User: How can a binder grip a site where greasy loop residues lie beside charged side chains and exposed backbone? The target is an alpha/beta-hydrolase from Agaricales, and the design is a 94-residue minibinder.

Target: MLTTTFIRARHAIPATLKFIRLSSSCIVRNPSDSAPRIVPTPLVFVSATNWGLSTHRKGLSIFAELYATKGYTCLDVDLSVLPDPSSTSTRLMEVFESELHSIVRTSFIPFPPVFIARGAACLIAQTYISSHPASGLLLISPPPCNASVPEKLLPTSLPEFNFEPKFPICVMSTPEEMRILQDRNRLCKDQGVDKIVVGNVEGQEAFIKIEQWLDEIGI

Starting binder: MWRYRGRRRNHPYELTWREVVERVAERQEELLEDEELPEEEREILERFLDWLERILEGDPFPERNFDTEEEADDLANEMLDYQLDVLDDQLAMN

Structure prediction before any mutation:
Amino acid sequence: MLTTTFIRARHAIPATLKFIRLSSSCIVRNPSDSAPRIVPTPLVFVSATNWGLSTHRKGLSIFAELYATKGYTCLDVDLSVLPDPSSTSTRLMEVFESELHSIVRTSFIPFPPVFIARGAACLIAQTYISSHPASGLLLISPPPCNASVPEKLLPTSLPEFNFEPKFPICVMSTPEEMRILQDRNRLCKDQGVDKIVVGNVEGQEAFIKIEQWLDEIGI
Amino acid sequence: MWRYRGRRRNHPYELTWREVVERVAERQEELLEDEELPEEEREILERFLDWLERILEGDPFPERNFDTEEEADDLANEMLDYQLDVLDDQLAMN
């Protein structure tokens, strides 16, 4: 099995900054040689570990490894953007979205992928799919609403997303989280959005149910 | 044996997922026949084609049902459009 890693330079920092160092990463996991089939639609796992010191990437990286053994091409993306204390939350999302777009486009994946994100990074994935093609969107334990995201992550208010769920979307969470999400989350209130409830969003049950969902939407 | 997916339709086997991917690969090969194709474009299209070949070597291949040939053609064209957009982005970065 061959794993490819690269560091992407930020193209969004031209004349307003003296120098930009690439801090985002993408690990490409090709389908295992022993996989019984090759799945055409790639999976993109979106993390931002330096945004609030999140630990969610470890679980997503494990999923990326496991799905590669099932024949998926998996992009394990960890986004990092330079802090800008004068930035709005809208601008922050635009910078994250631009960085993700650049990584996806330079990865030479041949089809729009399914995007998978957890926690606050779900905001980045939603920002991305608001203006870019995707074959699906899986949100793991997303915030109930943008206003519920701590101020240290979103320095200004962020308007709720308004994209129409006209493509496969799934929200996965624990039972306790789902009760809140069904009351407060825009996507969970939509009957066209699939929901998965598991006891552990990083465990084997989650892995199996996500694969089942991918199968059900025709990936 | 891997389980194949597709929404059940009136005409479940008019075109398959493999046939859609094959059409995209054929269009990439047609683009590569242009002898005046700049080297940068050729290299990028060849990388897409290599990726598509890896997908097509899979067995069993995921199954997906389409109601009409037009539906399958639309998907193939959408996939090709996506790849050409990626090509344009790559060229703009250089």

Model: It has to cover nonpolar surface without stranding polar groups. Here binder helices 2 and 3 meet the target's F108 to P112 loop, helix 3 also reaches target H101 and R105, and helices 1 and 2 touch target P40. All structures and binding outcomes here are computed predictions, not experimental measurements.

User: What do Y82→E and D89→G in helix 3 do?

Model: Predicted binding is greatly reduced. Binder Y82 originally rests against target P110, F111, P112 and P133, while D89 hydrogen-bonds to target H101 and forms a salt bridge with R105. The variant cannot be placed reliably, and either loss could be responsible.

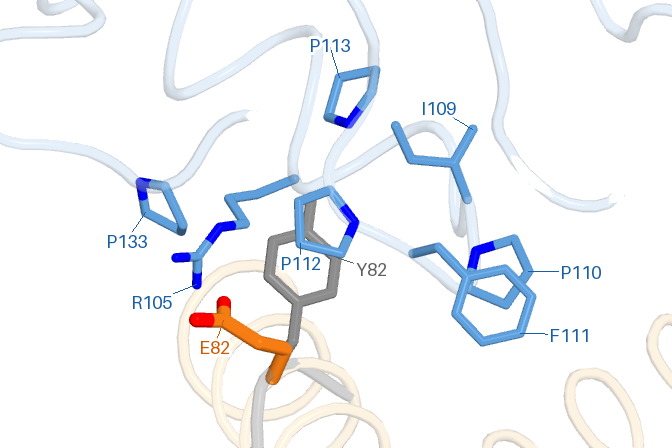
Y82→E laid onto the earlier pose, with the old side chain gray, the new one orange and target residues, including P110, F111 and P133, blue. Here and below, any dashes link polar atoms that lie close in one sampled model; the text follows the consensus of the predictions, so the two can differ.

User: And Q83→W, in the same helix?

Model: This is expected to be a weaker binder. Q83 touches target P110 and hydrogen-bonds to its backbone. Tryptophan may be too bulky there, though no dependable pose shows this. The starting design stays.

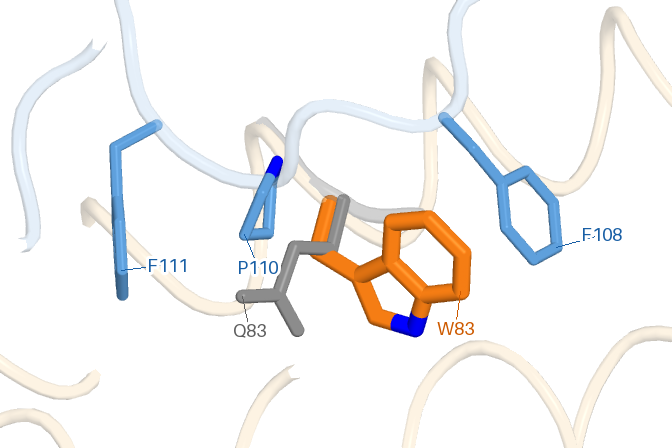
Q83→W beside target F108, P110 and F111.

User: What about Q90→L, farther along helix 3?

Model: Predicted binding is greatly improved, making this the best design so far. Glutamine touches target F108 and hydrogen-bonds to the R105 backbone. Leucine gives up that bond but nestles among R105, T106 and F108, suggesting that nonpolar fit matters more here. Binder Y82 also gains a hydrogen bond to target R105, and binder M93 settles against that arginine.

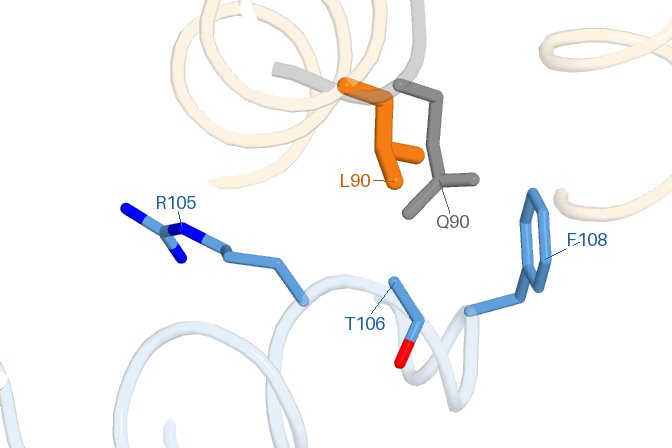
Q90→L beside target R105, T106 and F108.

User: How does L90→Y compare?

Model: It is expected to reduce affinity, so leucine stays. Tyrosine keeps only target F108, and binder Y82, D89 and M93 each lose an interaction with target R105. The larger ring probably fits this recess less well.

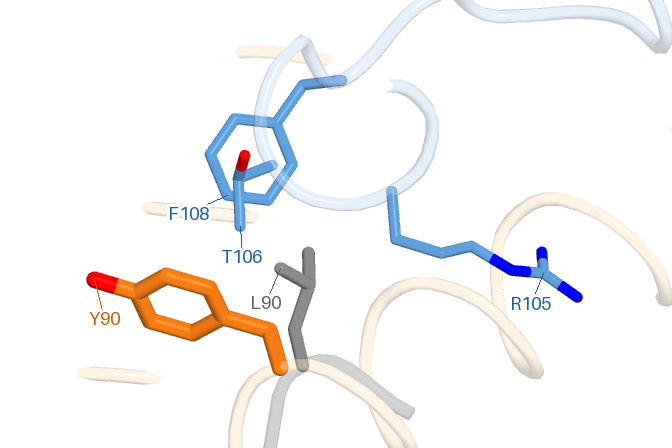
L90→Y beside target R105, T106 and F108.

User: What happens with Y82→R?

Model: A much weaker binder is expected. Tyrosine both hydrogen-bonds to target R105 and lies against F111 and the surrounding prolines, whereas arginine yields no trustworthy pose. Together with the glutamate variant, this suggests that the spot prefers an aromatic ring to either charge.

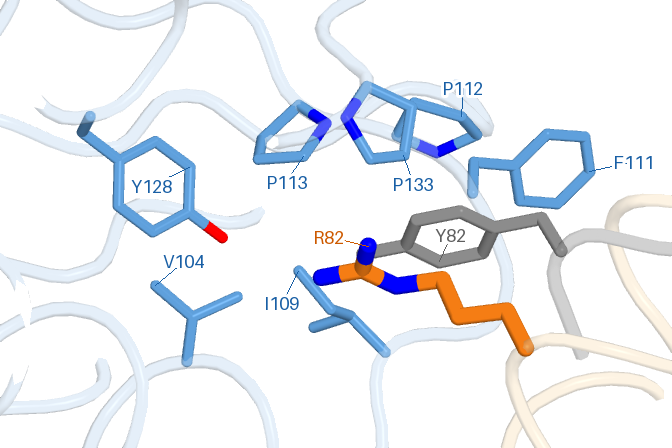
Y82→R near target F111, P112, Y128 and P133.

User: And R64→W, in a binder loop, with L90→M?

Model: Predicted binding falls sharply. Tryptophan touches target D215 and G218 but lacks arginine's hydrogen bond to the G218 backbone. Methionine keeps target F108 while losing R105 and T106. The binder also shifts, taking its W17 and V21 off target P40. Neither mutation can be blamed alone.

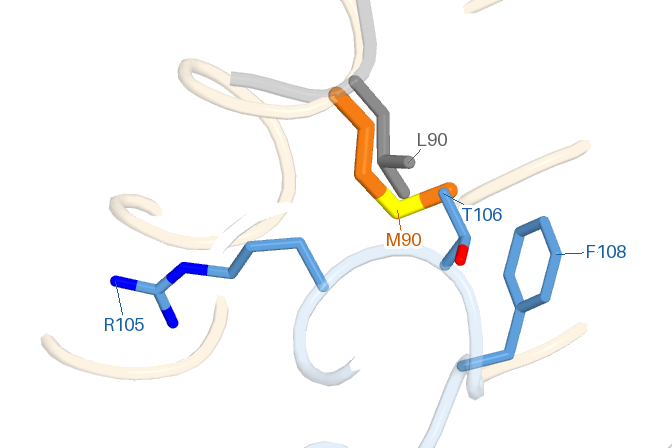
L90→M beside target R105, T106 and F108.

User: What does the loop mutation P62→Y do?

Model: Predicted binding is essentially unchanged, so proline stays. The position trades target P40 for R37. Elsewhere, binder W51 exchanges target T73 for P40 and F111, binder R64 gains a hydrogen bond to the target's I219 backbone, and binder Q83 loses its bond to P110. These changes may cancel.

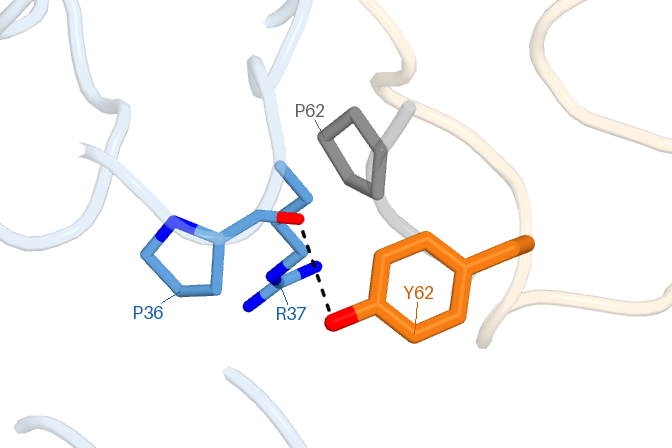
P62→Y near target P36 and R37, with the old binder laid onto the new pose.

User: How about R8→K in a loop and W51→Y in helix 2?

Model: The pair is expected to enhance affinity, and both are carried forward. Tyrosine keeps tryptophan's contacts with target T73, I109 and P110, adds F111, and hydrogen-bonds to the P40 backbone, although binder V21 loses F111. Position 8 has no lasting contact either way, so tyrosine is the likelier cause, but this step does not isolate it.

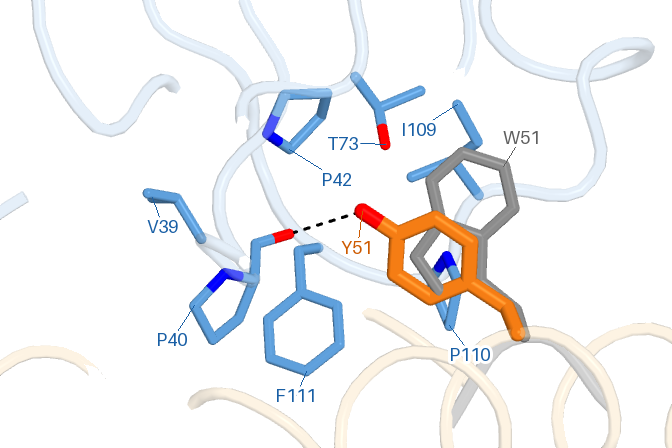
W51→Y among target P40, T73, I109, P110 and F111.

User: What follows from R54→S in helix 2 with P62→L?

Model: Predicted binding is reduced. Serine loses arginine's glancing contact with target N30, and position 62 moves from target I38 and V39 to R37 and P40. The binder repositions, and its I55 leaves target I38. A looser hold on that stretch may explain the decline.

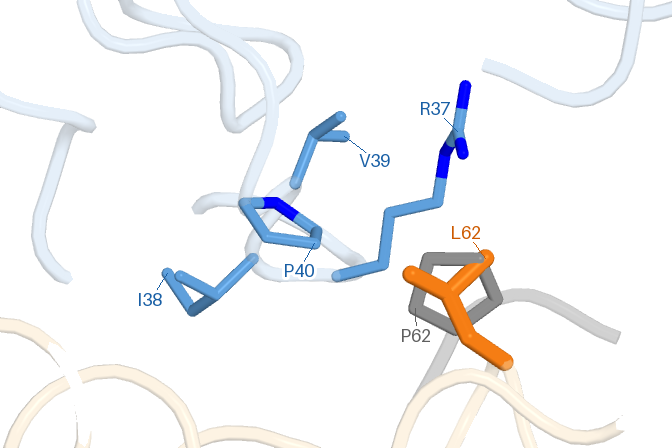
P62→L beside target R37, I38, V39 and P40.

User: And P62→L with G58→A, in helix 2?

Model: This is expected to bind more weakly than the best design so far. Alanine rests on target I38, which glycine only grazes, while leucine keeps I38 and swaps V39 for P40. The contacts offer no clear explanation. P62→L is common to both weaker variants, but never appears alone.

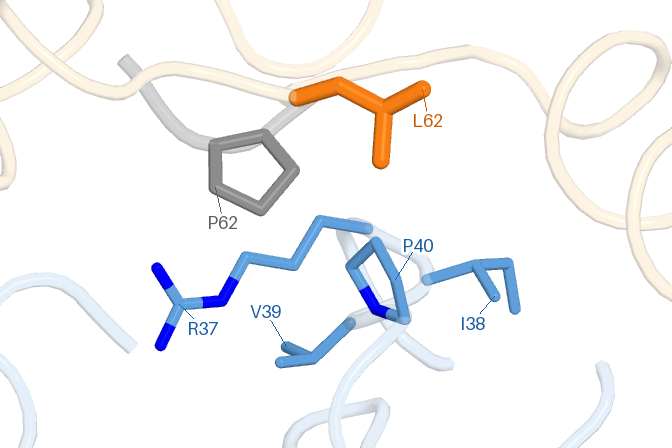
P62→L near target R37 through P40.

User: What about Y51→V with D85→E, in helix 3?

Model: Affinity is expected to drop. Valine reaches only target P110, losing T73, I109, F111 and the bond to P40, though binder V21 regains F111. Either acid at position 85 merely brushes target R105, so the shorter side chain at 51 is the probable cause.

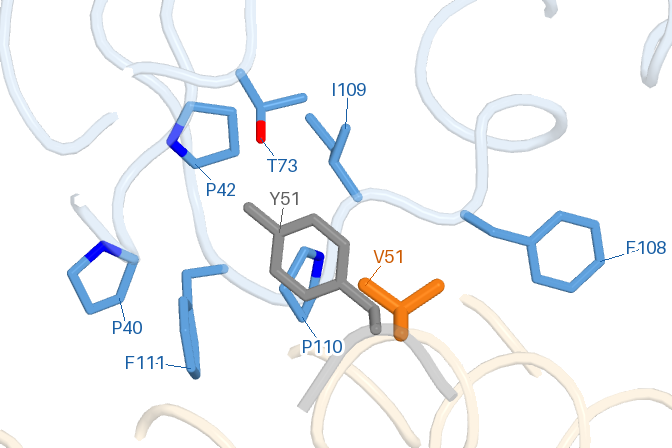
Y51→V among target P40, T73, I109, P110 and F111.

User: How does M79→L in helix 3 fare?

Model: Predicted binding is improved, and the mutation is kept. Methionine touches target F111, while leucine reaches both F111 and P112, and binder V21 returns to F111. The branched side chain seems to match this nonpolar surface better.

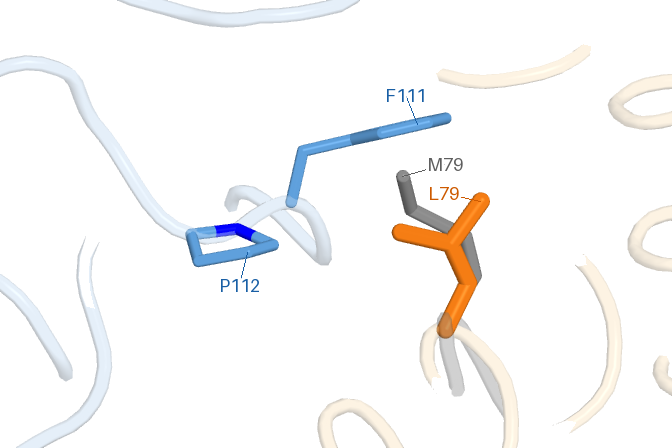
M79→L beside target F111 and P112.

User: And L52→T with I55→T, in helix 2?

Model: This is expected to be a stronger binder, and becomes the best design so far. Position 52 keeps target F111 but loses P110, position 55 keeps target I38 and P40, and binder Y51 now also leans on P40. Smaller side chains may let that tyrosine settle closer, though their contributions cannot be separated.

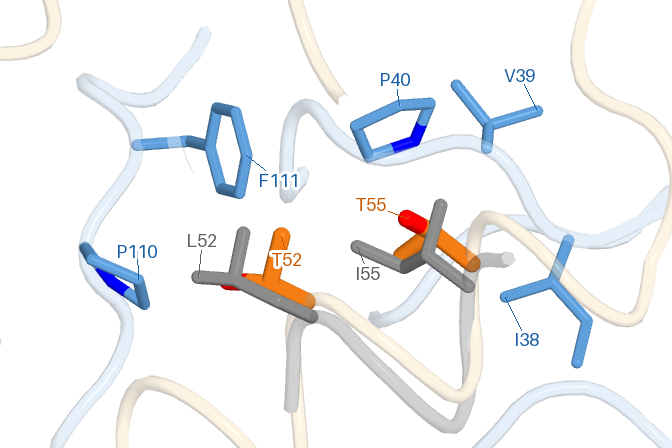
L52→T and I55→T near target I38, P40, P110 and F111.

User: What does R47→A in that helix do?

Model: It leaves predicted binding about the same and is not kept. Alanine still touches target F108, although binder I44 loses that contact. Arginine's charge and length appear dispensable here.

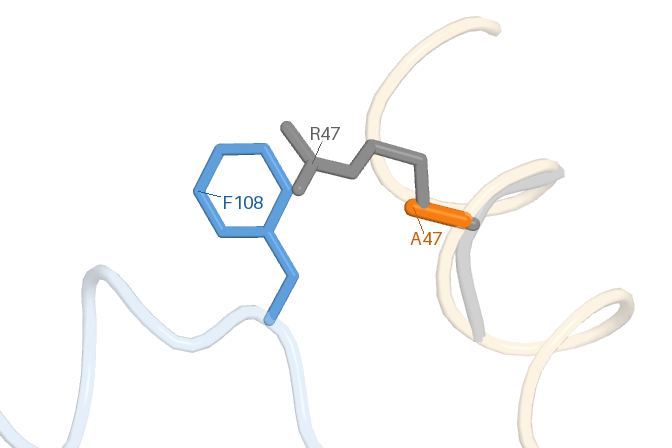
R47→A beside target F108.

User: And R5→M in a loop with I44→T in helix 2?

Model: No real change in affinity is expected, so neither is adopted. Position 5 has no stable contact before or after this step, and threonine meets target F108 as isoleucine does. Binder Y82 loses its hydrogen bond to target R105, hinting that this bond is not essential.

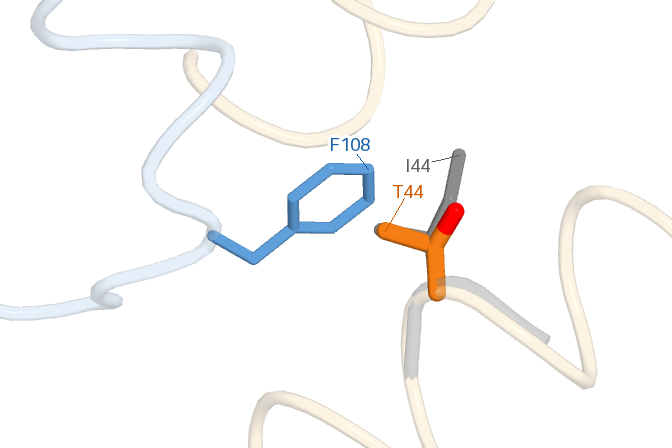
I44→T beside target F108.

User: Which design is best overall?

Model: The one carrying R8→K, W51→Y, L52→T, I55→T, M79→L and Q90→L. Its predicted binding is greatly improved over the start, and its interface is modelled with confidence.

Final binder: MWRYRGRKRNHPYELTWREVVERVAERQEELLEDEELPEEEREILERFLDYTERTLEGDPFPERNFDTEEEADDLANELLDYQLDVLDDLLAMN

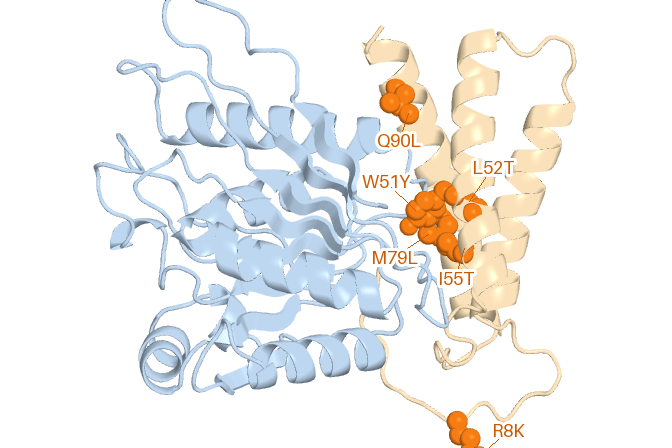
The final complex, with the target pale blue, the binder pale orange and the side chains that differ from the start as orange spheres.

User: What does this target want from a binder?

Model: The predictions favor closely fitted nonpolar cover around the target's F108 to P112 loop. On binder helix 3, that means leucine at 90 against target R105, T106 and F108, leucine at 79 against F111 and P112, and tyrosine at 82 among the prolines. Binder D89 and R64 supply polar links to target R105 and G218 respectively, though neither is changed alone.

On helix 2, they favor tyrosine at 51, bridging that loop and the target's P40 backbone, with threonines at 52 and 55 as a pair. Binder positions 44 and 47 tolerate smaller residues.

They argue against a charge at 82, tryptophan at 83 and tyrosine at 90. Methionine at 90, valine at 51 and leucine at 62 also look unfavorable, although that evidence comes only from paired mutations.